# Side-chain replacements in a minibinder against a transthyretin/hydroxyisourate hydrolase domain protein

The target was a transthyretin/hydroxyisourate hydrolase domain-containing protein from Pseudomonadota.

Target sequence: MAVVSSHALNAVDGSHAGGIAVRLINLDTGETLFDTTMDEGGRLVREIADPEPTARYEMVFETGDYWESRVAQTHGVRIMHEAVVRFTMPDPAGRYHVPLILSPHGLSLWCSTEHG

Starting binder sequence: SRLEITARKLSRLVEDILEDMKGTDSKEDIKAQILNLRQYYPGIVSIDVEISEDEILVRVVLEVDGEKTVMDFTQKRN

A model of the two together, with the target as the first chain:
Amino acid sequence: MAVVSSHALNAVDGSHAGGIAVRLINLDTGETLFDTTMDEGGRLVREIADPEPTARYEMVFETGDYWESRVAQTHGVRIMHEAVVRFTMPDPAGRYHVPLILSPHGLSLWCSTEHG
Amino acid sequence: SRLEITARKLSRLVEDILEDMKGTDSKEDIKAQILNLRQYYPGIVSIDVEISEDEILVRVVLEVDGEKTVMDFTQKRN
Repeated sequence: MAVVSSHALNAVDGSHAGGIAVRLINLDTGETLFDTTMDEGGRLVREIADPEPTARYEMVFETGDYWESRVAQTHGVRIMHEAVVRFTMPDPAGRYHVPLILSPHGLSLWCSTEHG
Repeated sequence: SRLEITARKLSRLVEDILEDMKGTDSKEDIKAQILNLRQYYPGIVSIDVEISEDEILVRVVLEVDGEKTVMDFTQKRN
């Protein structure tokens, strides 16, 4: 079992960015592995059975809807409505953590290395 | 105070960044993620990062309205 996880934070007020829709897609096959929402703490953890080690995966975060409910924190025209990262899962037992920090007009996204 | 409110928000973000990066061996990557917060927290004056086998240690100096505070963080790596 591989594990894919994420954690979303709001840079404007320091809170967790909860309720963001997230999906994971195998780009080589077109399969959607999950399509869900982050919890109230802005966290997601999903197990992936037998990921293909050479496949390209894409994780999509629907960040635009998050900011549309928070108009007091945003000004100006927002043009960023999704955050997207593509990665591989070469270890079928690997843990892949993909956190992000959201701003209305900016994004920080990275992958953490797991050391047990 | 504005310093205390700002420090509370920043502390939460830094703590979560460090927890999410506890497996990294790169001080530069940790510092870069904290520096990205300067866009919304322009009072960040300095960031110092040390990594050992057991811990990540971070010191952030924050200044708001001419007042400074030193914020120390410890993240266990195991």

All structures and binding outcomes described here were computed predictions, and none was measured experimentally.

## D16Y and L37P

In the starting binder, Asp16 on the first helix lay against target His7 and Leu9, and Leu37 on the second helix touched target Ile101. With both replaced, the design ranked about the same and was not kept. Tyr16 retained the aspartate's partners, suggesting room for a large ring there. Pro37 only grazed target Ala11, and the contacts of binder Leu13 with target Gly14 and binder Tyr40 with target Ser103 disappeared. Opposing effects of the two replacements could not be excluded.

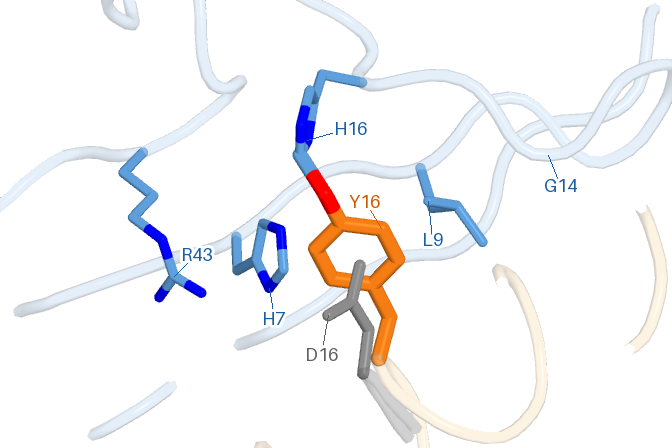
D16Y near target His7, Leu9, Gly14, His16 and Arg43, with the old side chain gray, the new one orange and target residues blue. In every panel, a dashed line is a polar contact in that particular model; the text counts only contacts that most of the models share.

## I17L

Ile17, on the binder's first helix, rested against target Ile101. Its replacement by leucine left predicted binding essentially unchanged, so the starting sequence remained the working design. Leu17 reached target Trp110 as well as Ile101, while binder Arg12 and Asp16 gained hydrogen bonds to the target's Asp13 backbone and His16, respectively. This hydrophobic patch apparently accepted either isomer.

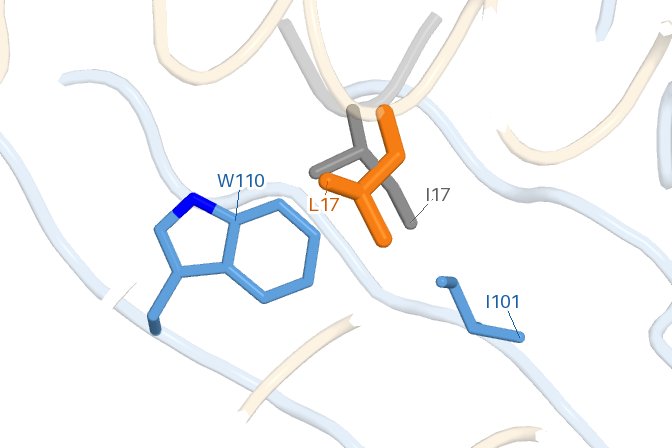
I17L beside target Ile101 and Trp110.

## E19W and Y41Q

Binder Glu19, on the first helix, formed a salt bridge with target Arg43, and Tyr41, in the loop after the second helix, hydrogen-bonded to the backbone of target Ala11. The double replacement was a poorer predicted binder and was set aside. It could not be placed reliably on the target. Loss of the charge pair or of the tyrosine's reach may have been responsible.

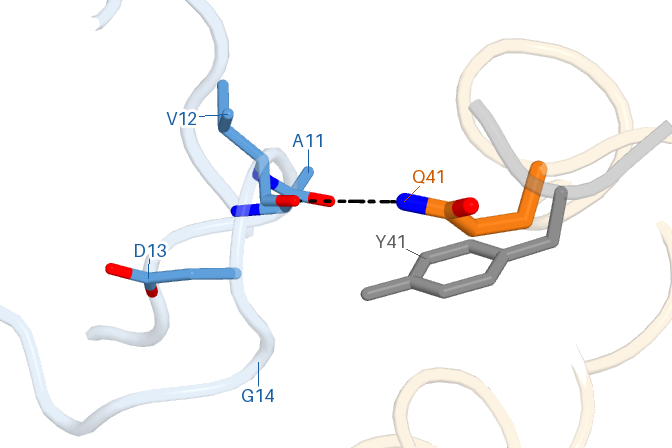
Y41Q beside target Ala11, Val12, Asp13 and Gly14.

## D16N, K22R and T24G

Binder Asp16 touched target His7 and Leu9, whereas Lys22 and Thr24, in the loop after the first helix, had no lasting contact with the target. This design was predicted to bind far more tightly and became the working design.

Asn16 kept the same partners, but the loop now engaged the target. Arg22 hydrogen-bonded to target His97 and, through its backbone, to Ser112, and also lay against Glu114. Gly24 made a backbone-to-backbone hydrogen bond with target Thr113, and binder Asp25 bonded to target Ser112. Arginine's broad polar group and glycine's backbone freedom plausibly helped seat the loop, although no single replacement could be credited.

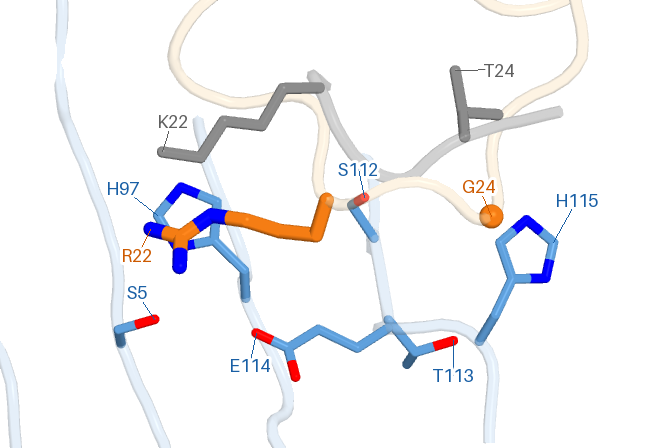
K22R and T24G near target Ser5, His97 and Ser112 to His115, with the old binder laid onto the new pose.

## L13M

Leu13, on the binder's first helix, sat against target Leu9, Ala11 and Gly14. With methionine there, the design ranked far worse and was dropped. No dependable binding arrangement emerged. Because methionine is also hydrophobic, the site probably depended on leucine's branched shape.

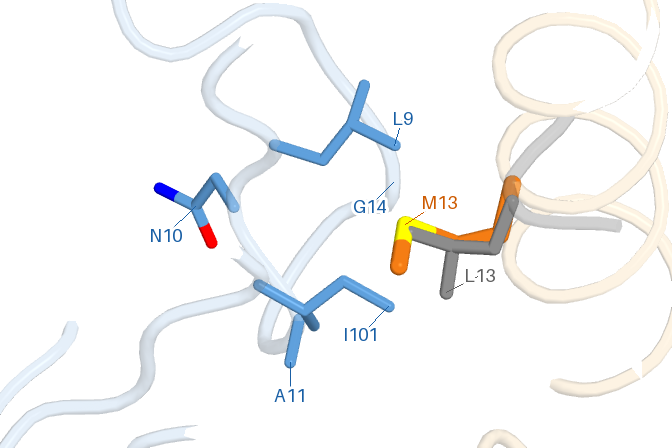
L13M among target Leu9, Asn10, Ala11, Gly14 and Ile101.

## N16V, D20M and D25Y

Binder Asn16 contacted target His7 and Leu9. One helical turn along, Asp20 hydrogen-bonded to target His7 and His97 and touched Pro99, while loop residue Asp25 bonded to target Ser112. The triple replacement was predicted to bind far more weakly than the working design, and its position on the target was uncertain. Methionine could not reproduce the aspartate's bonds to the histidines, a likely cost, but the other replacements may also have contributed.

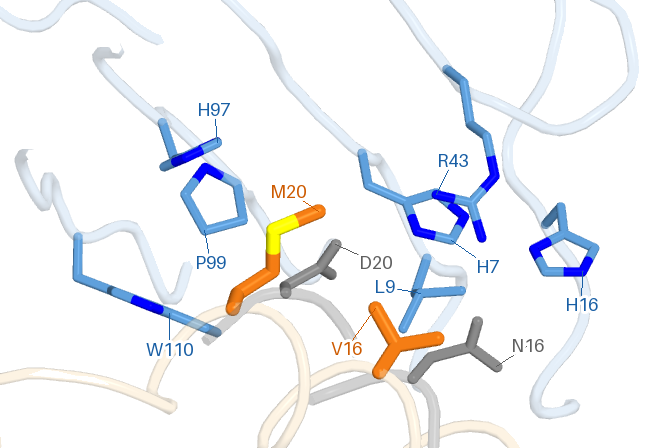
D20M and N16V near target His7, Leu9, His16, Arg43, His97, Pro99 and Trp110.

## L13A

This replacement shortened binder Leu13, which met target Leu9, Ala11 and Gly14, to a methyl side chain. The result was a far poorer predicted binder, and leucine was retained. The model gave no trustworthy contacts, but alanine presumably left too much of this nonpolar surface uncovered. Together with L13M, it suggested that both size and shape mattered.

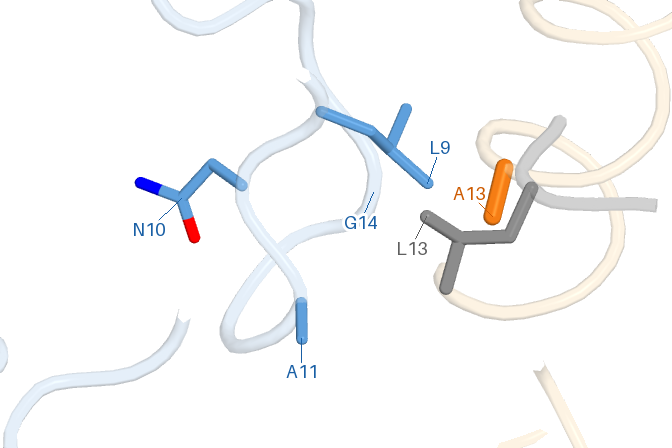
L13A beside target Leu9, Asn10, Ala11 and Gly14.

## L13K, I17M and Y40M

Binder Leu13 covered target Leu9, Ala11 and Gly14, Ile17 touched target Ile101, and Tyr40 on the second helix hydrogen-bonded to target Ser103. The design carrying all three replacements ranked far worse than the working design. It found no convincing placement. A charge at the sensitive, nonpolar Leu13 site was a plausible cause, though the effects of the methionines were not isolated.

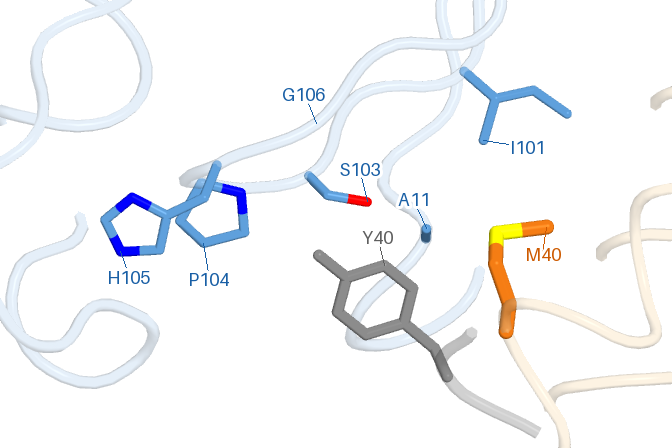
Y40M near target Ala11, Ile101 and Ser103 to Gly106, with the variant laid onto the earlier design's pose.

## M21I, Q33G and Y41W

Binder Met21 and Gln33, on the first and second helices, both lay against target Trp110, and Gln33 also hydrogen-bonded to target Ser108. Binder Tyr41 touched target Ala11 and bonded to its backbone. This design was predicted to bind far worse and was discarded. Its complex was too uncertain to interpret. Glycine removes side-chain packing and tends to destabilize helices, isoleucine has less reach than methionine, and tryptophan lacks tyrosine's hydroxyl; any of these could have mattered.

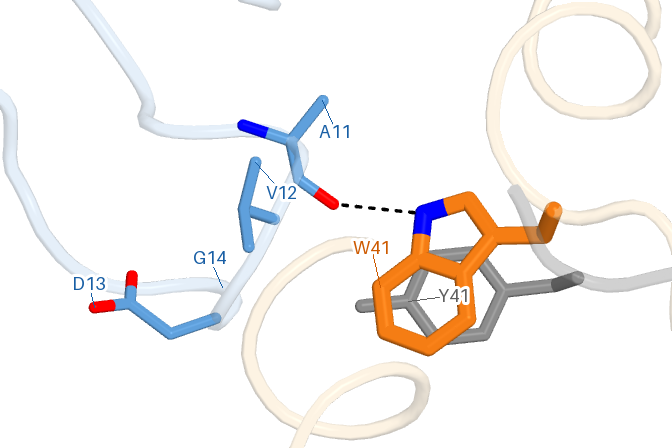
Y41W beside target Ala11, Val12, Asp13 and Gly14.

## Q33T and Y41R

In the working design, Gln33 contacted target Ser108 and Trp110, and Tyr41 contacted target Ala11. Replacing both gave a far poorer predicted binder, which was not kept. Thr33 still touched Trp110, and Arg41 hydrogen-bonded to the backbones of target Ala11 and Val12. However, binder Asn36, Leu37 and Tyr40 lost their respective interactions with target Ser108, Ile101 and Ser103, the first and last being hydrogen bonds. The local gain seemed to come at the expense of the second helix's fit.

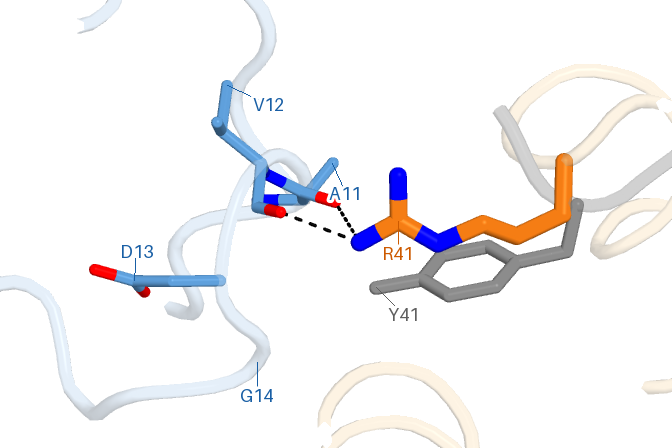
Y41R beside target Ala11, Val12, Asp13 and Gly14.

## R22Q

Binder loop residue Arg22 hydrogen-bonded to target His97 and Ser112 and touched Glu114. The glutamine design ranked about level with the working design, so arginine stayed. Gln22 lay against the same residues and bonded to the backbones of target Ser112 and His115. Binder Asp20 gained a salt bridge with target Arg43, and Asp25 a bond to the target's Thr113 backbone. A positive charge at position 22 therefore appeared dispensable.

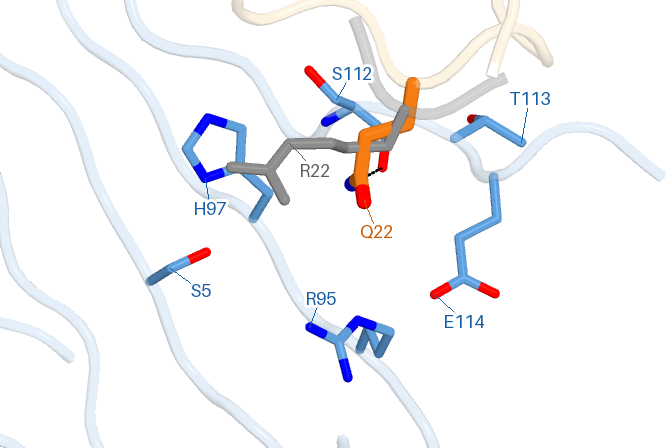
R22Q near target Ser5, Arg95, His97, Ser112, Thr113 and Glu114.

## Q33I

Binder Gln33, which hydrogen-bonded to target Ser108 and leaned on Trp110, was replaced alone. The design was predicted to bind more tightly and became the working design. Ile33 kept only the Trp110 contact. Binder Gly23 gained a backbone-to-backbone bond with target Thr113, while binder Tyr40 lost its bond to target Ser103. A hydrophobic side chain probably suited the indole ring well enough to outweigh the lost Ser108 bond.

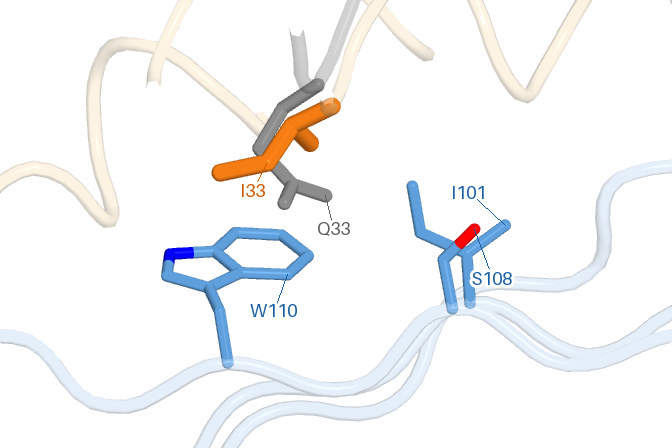
Q33I beside target Ile101, Ser108 and Trp110.

## Y40F

In the new working design, Tyr40 rested against target Val12. Without its hydroxyl, the design ranked worse and was not adopted. Phe40 contacted target Ala11, Ile101, Ser103, Gly106 and Leu107. Binder Arg22 now touched target Thr113, but binder Gly23 lost its bond to that residue. The ring's broader packing brought no net benefit, and the contacts did not clearly explain the decline.

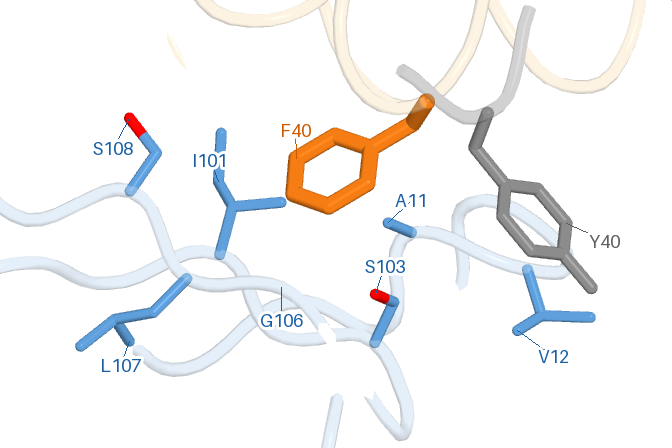
Y40F among target Ala11, Val12, Ile101, Ser103, Gly106, Leu107 and Ser108.

## R12A, L13F and G23E

On the binder's first helix, Arg12 hydrogen-bonded to the target's Asp13 backbone and Leu13 met target Leu9, Ala11 and Gly14. In the loop, Gly23 bonded to the target's Thr113 backbone. The combined replacements were predicted to bind far more weakly and were not carried forward.

Ala12 and Glu23 made no persistent contacts, while Phe13 kept leucine's partners and added target Ile101. Binder Lys9 and Ile17 lost touch with target Asp13 and Trp110, respectively. Binder Arg22 gave up its backbone bond to target Ser112 but gained a salt bridge with Glu114, and binder Tyr40 gained packing. Lost hydrogen bonds, an oversized ring at position 13, or both may have outweighed the gains.

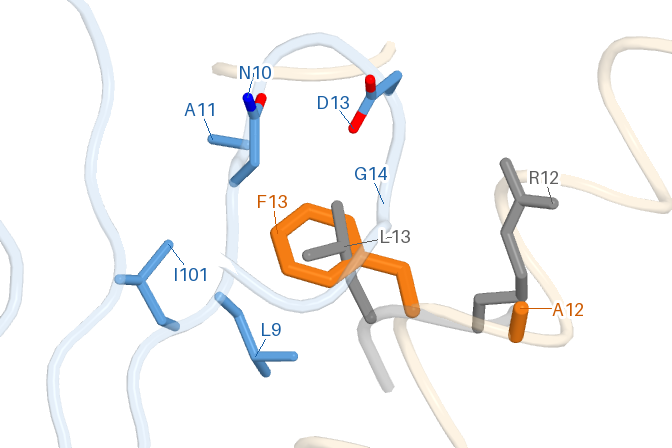
L13F and R12A near target Leu9, Asn10, Ala11, Asp13, Gly14 and Ile101.

## Y40F and V58A

Binder Tyr40 touched target Val12, whereas Val58, on the binder's second strand, had no stable target contact. This pair gave a better predicted binder, which became the working design. Phe40 lay against target Ala11, Ser103 and Gly106, and Ala58 remained out of contact. The binder's Asp20 backbone bonded to target Ser112 and its Asp25 to the target's Thr113 backbone, while Arg22 lost packing with target His97 and its contacts with Ser112.

Since Y40F alone had ranked worse in the same background, V58A made the difference, perhaps by altering packing within the binder. Whether it would have helped without Phe40 was not tested.

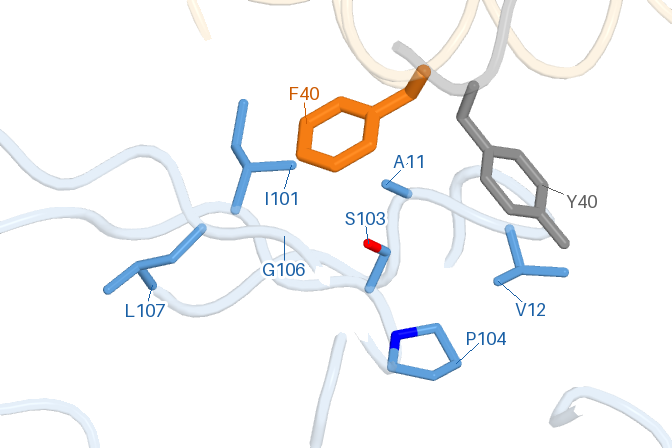
Y40F among target Ala11, Val12, Ile101, Ser103, Pro104, Gly106 and Leu107.

## I33R

Binder Ile33 lay against target Trp110. With arginine in its place, the design was predicted to bind worse, so isoleucine stayed. Arg33 touched target Pro99 instead, and the binder shifted. Its Asn16 left target His7 for Gly14 and His16, its Ile17 reached target Leu9, and its Asp20 lost the bond to target His97 and contact with Pro99. The long, charged side chain apparently fitted poorly beside Trp110, with effects that spread to the first helix.

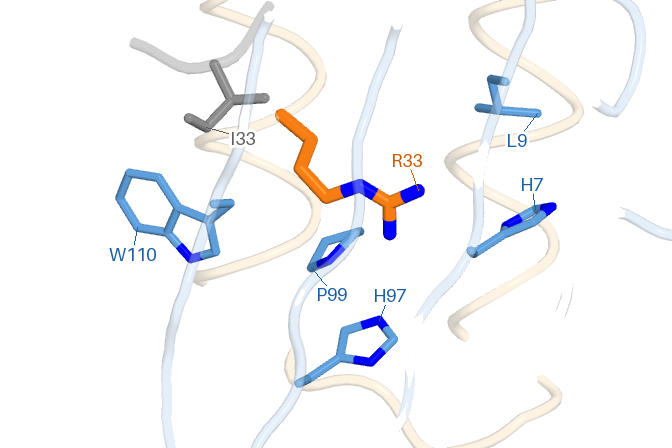
I33R near target His7, Leu9, His97, Pro99 and Trp110.

## The final design: D16N, K22R, T24G, Q33I, Y40F and V58A

The best design carried these six replacements. It ranked far better than the starting binder, and its interface was predicted with confidence.

Final binder sequence: SRLEITARKLSRLVENILEDMRGGDSKEDIKAIILNLRQFYPGIVSIDVEISEDEILARVVLEVDGEKTVMDFTQKRN

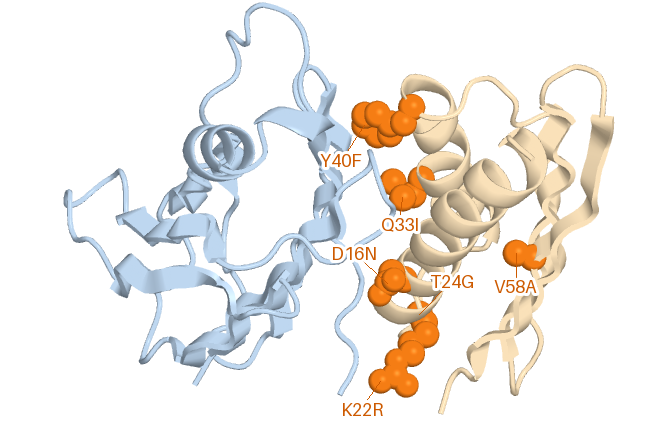
The whole final complex, with the target pale blue, the binder pale orange and side chains that differ from the start as orange spheres.

The predictions favored closely fitted hydrophobic side chains: binder Leu13 against target Leu9, Ala11 and Gly14, isoleucine or leucine at position 17 against target Ile101, and Ile33 alongside Met21 against target Trp110. Phe40 was favored only together with Ala58. The best design also retained polar anchors, with binder Asp20 at target His7 and His97, Glu19 at target Arg43, and Arg12 and Tyr41 at the target backbone, although these were replaced only in combinations. A binder loop that reached target Ser112 and Thr113 accompanied the largest gain, with glycines at positions 23 and 24, aspartate at 25, and arginine at 22, where glutamine served about equally.

The predictions disfavored every design that replaced Leu13, as well as arginine at position 33 and combinations that removed the acidic anchors or Tyr41. Extra contacts at one position were a poor guide when others were lost elsewhere.